# Substitutions in a nanobody against ribonuclease VapC

The target is ribonuclease VapC from Pseudomonadota: MTTFLDTNVLVYAQGDGSKAEIARKAILDGGTISVQVLNECASVLRRKFHLEWDAVEAVVEDVCTALGAVRSLDVSTHTEALDLARTHGLNFYDALILASALQAGCEVVLTEDLQAGRRIAGLTIVNPFA

The starting nanobody, numbered sequentially along its chain, is: EVQLQASGGGFVQPGGSLRLSCAASGATDRIDLMGWFRQAPGKEREFVSAIEWEGGDTHYYADSVKGRFTISRDNSKNTVYLQMNSLRAEDTATYYCAWDDPDSRYDYEWYWGQGTQVTVSS

All structures here are computed, and each effect is judged from the modelled interface rather than measured.

1. What do L33M in CDR1 and D101P, R105K and D107G in CDR3 do together? They are expected to help, and this mutant becomes the incumbent. Binder Arg105 formed salt bridges with target Asp6, Glu40 and Asp94, whereas lysine keeps only the one to Asp94. Binder Met33 has less contact with target Lys48 than leucine had, and positions 101 and 107 hardly engage the target. The contacts do not explain the gain, and no single substitution can claim it.

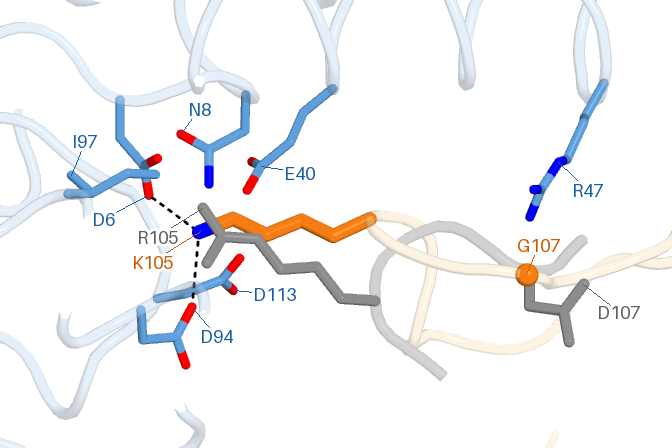
R105K and D107G near target Asp6, Glu40, Arg47 and Asp94, with old side chains gray, new ones orange and target residues blue. In every panel, a dashed line is a polar contact in that particular model; some don't hold up in repeat predictions, and the text doesn't count them.

2. What happens with D57A in CDR2? The predicted effect is negative. Binder Asp57 rests against target Gly17 and hydrogen-bonds to both the backbone and side chain of Ser18. Alanine makes no lasting contact, which suggests that this site needs a polar group to hold it.

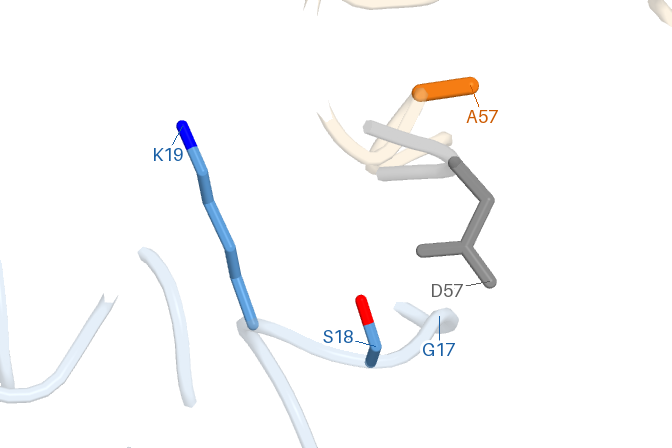
D57A beside target Gly17, Ser18 and Lys19.

3. How does CDR3 respond to D100E, S104E, K105R and G107D? The predicted effect is neutral, so the incumbent stays. Binder Glu100 preserves the salt bridge to target Lys48, and the new Asp107 pairs with target Arg47. However, binder Arg105 meets target Asn91 and Tyr93 instead of Asp94, and Glu104 finds no partner. Gains and losses may cancel.

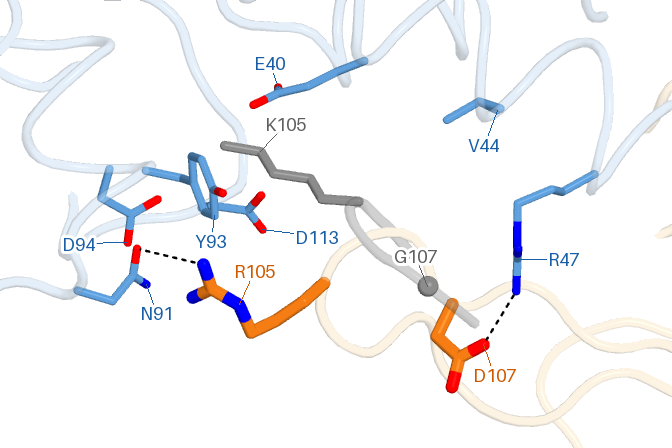
K105R and G107D with target Arg47, Asn91, Tyr93 and Asp94.

4. What about T58L in CDR2? It is expected to help greatly, and it joins the incumbent. Threonine lay against target Tyr12, while leucine reaches both Tyr12 and Lys19. Binder Glu52 also settles against Lys19, and framework Tyr60 gains a hydrogen bond to the backbone of target Val11. The larger, nonpolar side chain probably fits better between the aromatic ring and the lysine's hydrocarbon stem.

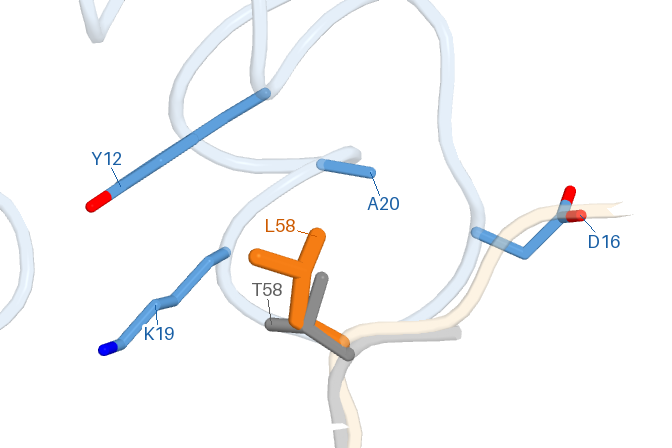
T58L with target Tyr12, Asp16, Lys19 and Ala20.

5. Does it matter if the binder loses a charge through D57N? Little change is expected, and Asp57 is retained. Asparagine gives up the hydrogen bond to the side chain of target Ser18 but keeps the backbone bond and the contact with Gly17. Taken with the alanine result, this suggests that shape and hydrogen bonding matter more here than charge.

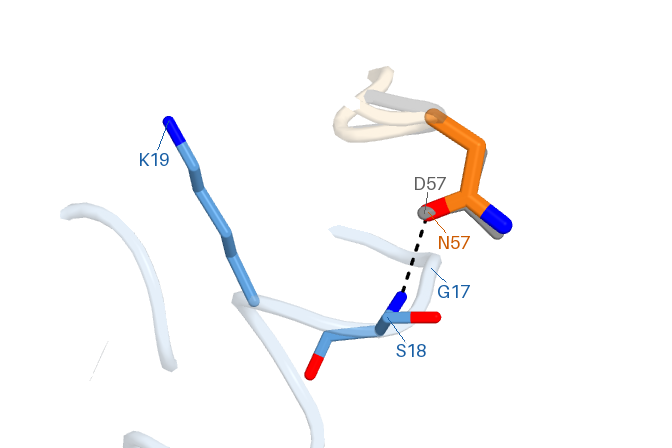
D57N next to target Gly17, Ser18 and Lys19.

6. How does a mutant with D57F, L58F and H59N in CDR2 and G107Y in CDR3 fare? It is expected to hurt. Binder Phe58 extends to target Gly15 and Phe49, but Phe57 bonds to target Ser18 and Lys19 only through its backbone. Binder Asn59 preserves histidine's contacts with target Asp16, and Tyr107 only grazes target Arg47. Binder Tyr60 loses its bond to target Val11. The bulky rings may shift CDR2, though no substitution is isolated.

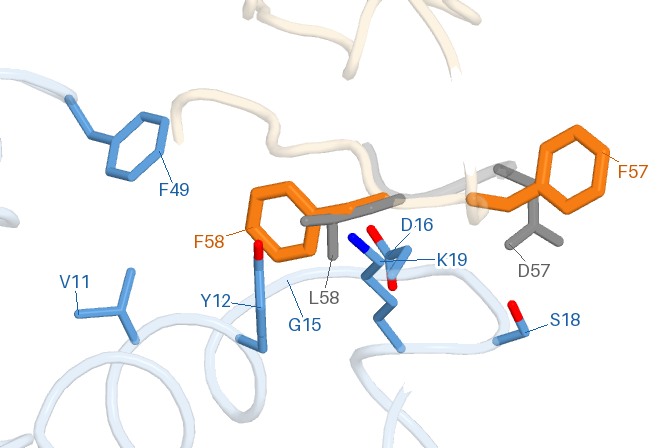
L58F and D57F among target Tyr12, Gly15, Ser18, Lys19 and Phe49.

7. What follows from L58K and Y106T? The predicted effect is strongly negative. Binder Leu58 lay against target Tyr12 and Lys19, and binder Tyr106 against target Tyr93, but the mutant cannot be placed reliably, so its contacts are unknown. A positive charge beside Lys19 is a plausible problem, although Thr106 may contribute.

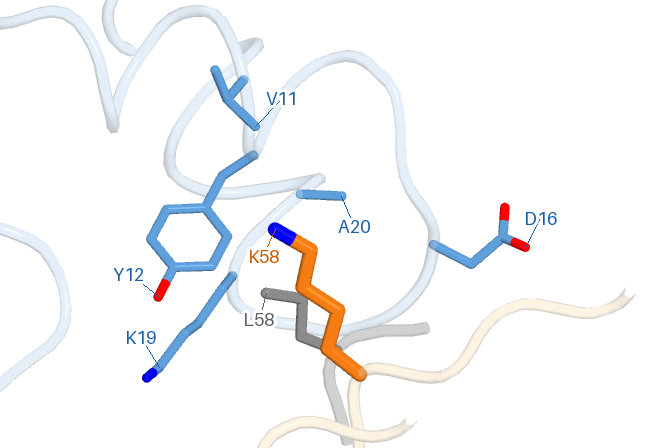
L58K with target Val11, Tyr12 and Lys19.

8. And E52V in CDR2 with Y106R in CDR3? This pair is expected to hurt badly. Valine removes the binder's salt bridge to target Lys19 and offers no contact in return. Binder Arg106 merely brushes target Asn91 and Tyr93, where tyrosine sat firmly against Tyr93. Either loss could matter, and a new salt bridge from binder Lys105 to target Asp6 does not compensate.

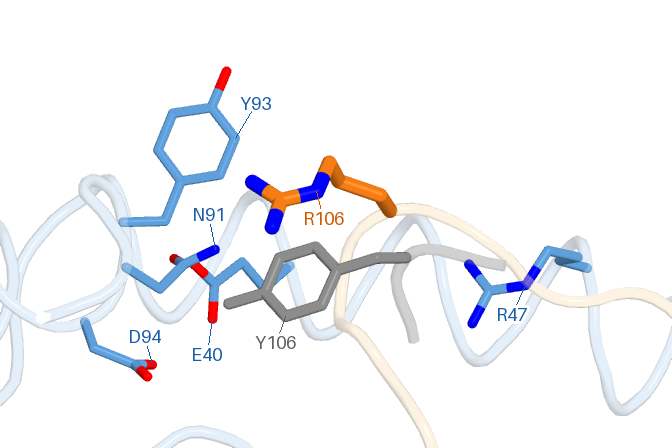
Y106R near target Asn91, Tyr93 and Asp94.

9. What comes of combining H59N, S104Y, Y108D and W110Y? The predicted effect is negative. Binder Asn59 still holds target Asp16, and Asp108 stays on the fringe. Binder Tyr104 trades serine's hydrogen bond to target Lys48 for contact with Val44 and Lys48 and a backbone bond to Arg47. Binder Tyr110 touches Lys48 but lacks tryptophan's hydrogen bond to its backbone. The lost bonds around Lys48 are a possible cause.

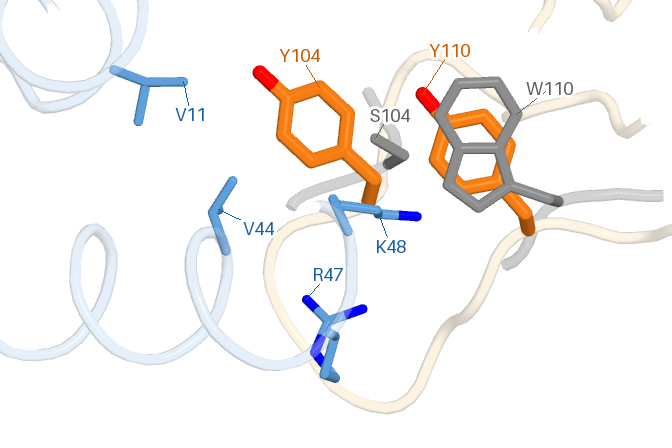
S104Y and W110Y with target Val44, Arg47 and Lys48.

10. What do D32R, E52F, D57K and Y108R do across the three CDRs? A large negative effect is predicted, and the modelled binding position is too uncertain to read new contacts from. The substitutions remove the binder's acidic partners for target Ser18 and Lys19 and put arginines at positions that were near target Arg47 and Lys48. Charge repulsion is a reasonable guess.

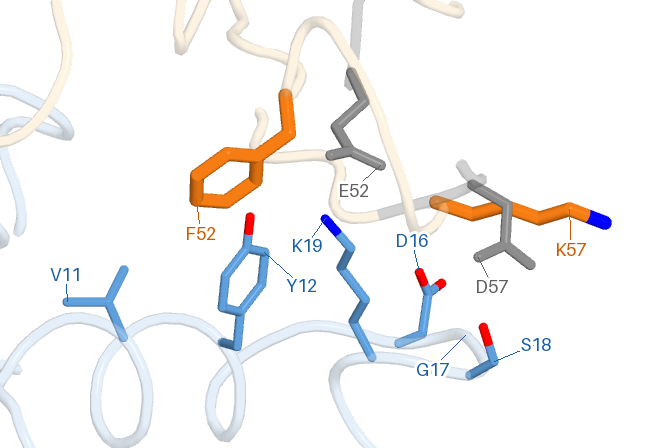
D57K and E52F near target Gly17, Ser18 and Lys19.

11. Where do M33L, L58T, D100N and K105R lead? They are expected to hurt greatly. Binder Leu33 regains contact with target Lys48, and Arg105 adds target Asp6 to lysine's current salt bridges with Glu40 and Asp94. But binder Asn100 cannot form a salt bridge with Lys48, and Thr58 no longer reaches target Lys19. The supporting contacts of binder Glu52 and Tyr60 that arrived with Leu58 also disappear.

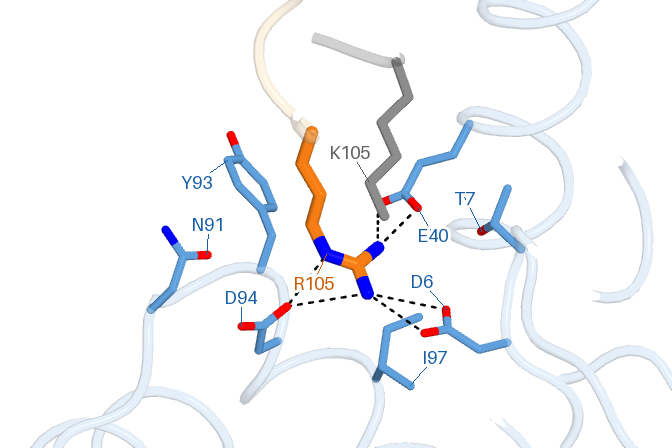
K105R with target Asp6, Glu40, Tyr93 and Asp94, the old binder overlaid on the new pose.

12. What if L58T and K105R come with P101S and Y106G? The predicted effect is again strongly negative. Binder Arg105 engages the same acidic cluster, while Ser101, like proline, has no stable contact. Binder Gly106 exchanges the contact with target Tyr93 for a backbone bond to Ser43. Thr58 once more falls short of target Lys19, a likely part of the cost.

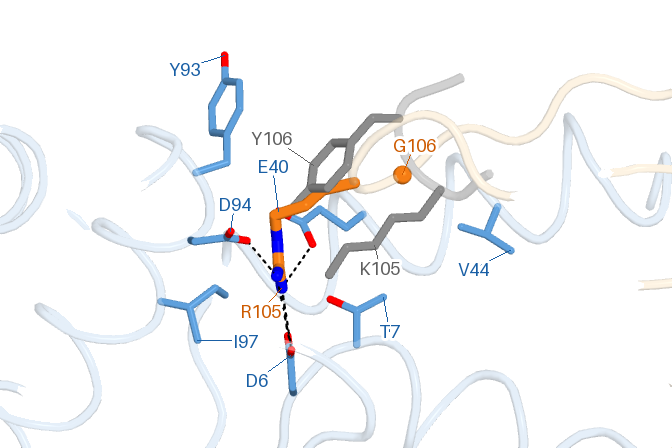
K105R and Y106G with target Asp6, Glu40, Tyr93 and Asp94, the old binder overlaid on the new pose.

13. How do E54S, L58T, P101D and K105R compare with the incumbent? They too are expected to hurt substantially. Binder positions 54 and 101 make no consistent contact before or after, Arg105 bridges target Asp6, Glu40 and Asp94, and Thr58 touches only target Tyr12. Because T58L helped greatly by itself, its reversal is the leading suspect in these three mutants, although all also share K105R.

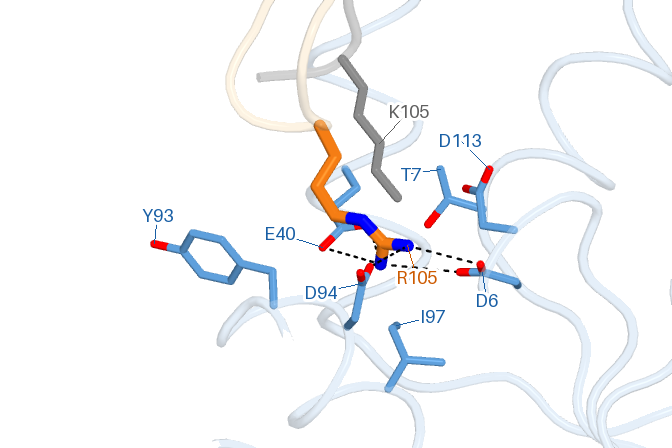
K105R facing target Asp6, Glu40 and Asp94.

14. What does G107D do alone? Essentially no change is predicted, and glycine stays. Binder Gly107 only skims target Arg47, and this time aspartate forms no salt bridge with it. Binder Tyr108 gains contact with target Ser43 and Val44 without evident benefit. A nearby opposite charge does not guarantee an ion pair.

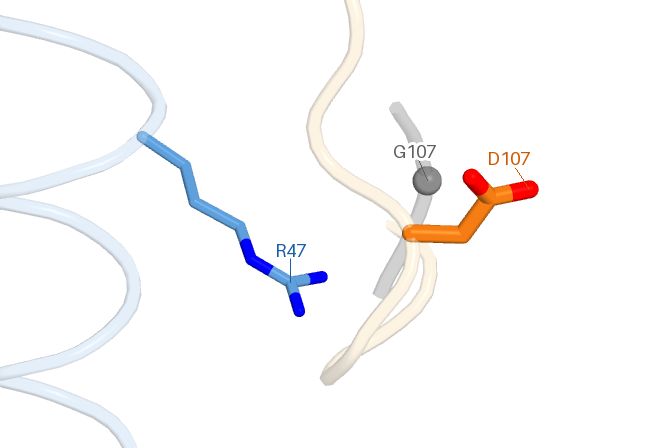
G107D near target Arg47.

15. What is the effect of Y106I? It is expected to make little difference, so the incumbent keeps Tyr106. Isoleucine lies against target Tyr93 as tyrosine does. A sizeable hydrophobic side chain seems sufficient here, without a ring or hydroxyl.

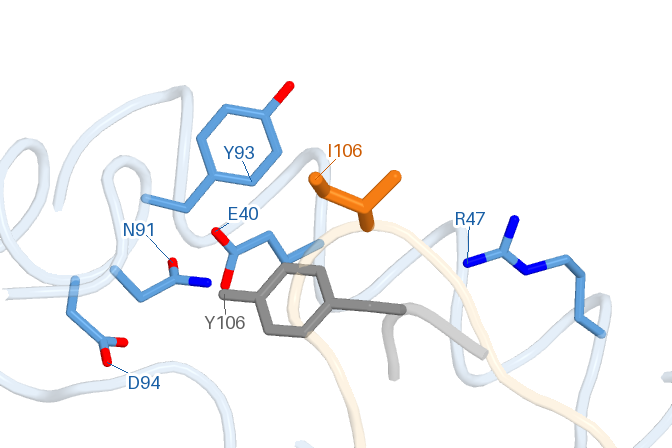
Y106I with target Asn91, Tyr93 and Asp94.

16. What do P102K and E109T bring to CDR3? The predicted effect is positive, and both are kept. Binder position 102 remains out of steady contact, but Thr109 rests against target Lys48, which glutamate did not. Framework Phe47 gains a backbone hydrogen bond to target His50, while binder Lys105 loses its salt bridge to target Glu40. The new contacts may explain the gain, but the two substitutions cannot be separated.

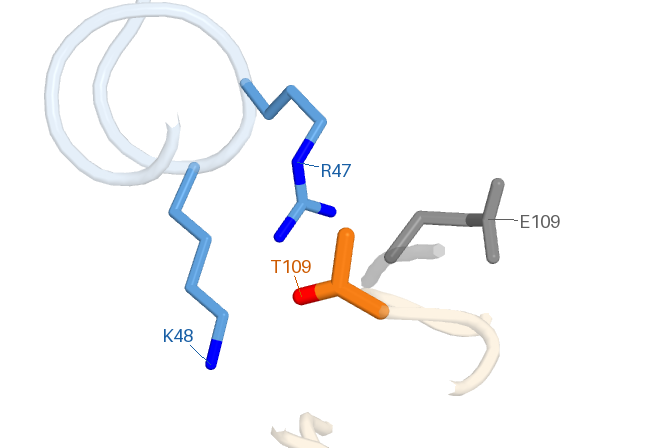
E109T beside target Arg47 and Lys48.

The best design overall carries L33M, T58L, D101P, P102K, R105K, D107G and E109T. Its interface is confidently modelled, and it is predicted to be far better than the start: EVQLQASGGGFVQPGGSLRLSCAASGATDRIDMMGWFRQAPGKEREFVSAIEWEGGDLHYYADSVKGRFTISRDNSKNTVYLQMNSLRAEDTATYYCAWDPKDSKYGYTWYWGQGTQVTVSS

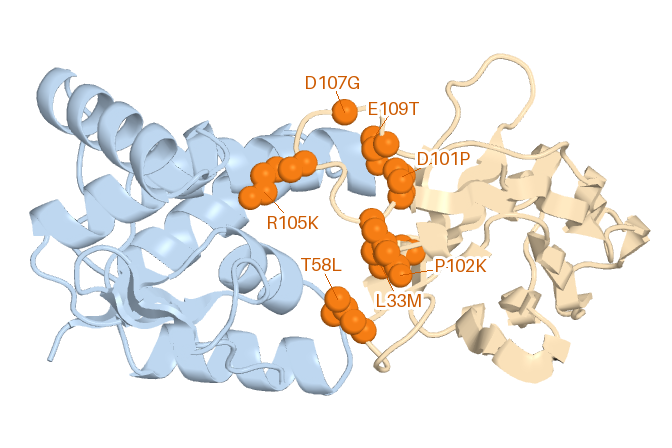
The final complex, with the target pale blue, the binder pale orange and side chains that differ from the start as orange spheres.

What does this target want from a binder? The predictions most clearly favor leucine at binder position 58, against target Tyr12 and Lys19. Around it they favor a small hydrogen-bonding side chain, aspartate or asparagine, at 57 for target Ser18 and, less certainly, glutamate at 52 for Lys19. Binder His59 holds target Asp16 through a backbone bond, while framework Phe37, Phe47 and Tyr60 supply aromatic surface around target Phe49 and His50.

In CDR3, the favored arrangement has an acid at 100, threonine at 109 and tryptophan at 110 around target Lys48, lysine at 105 for target Asp94, and tyrosine or isoleucine at 106 for target Tyr93. The predictions argue against alanine at 57 and threonine at 58. On the weaker evidence of combined substitutions, they also discourage paired bulky rings at 57 and 58, positive charges near target Lys19, and giving up the hydrophobic side chain at 106.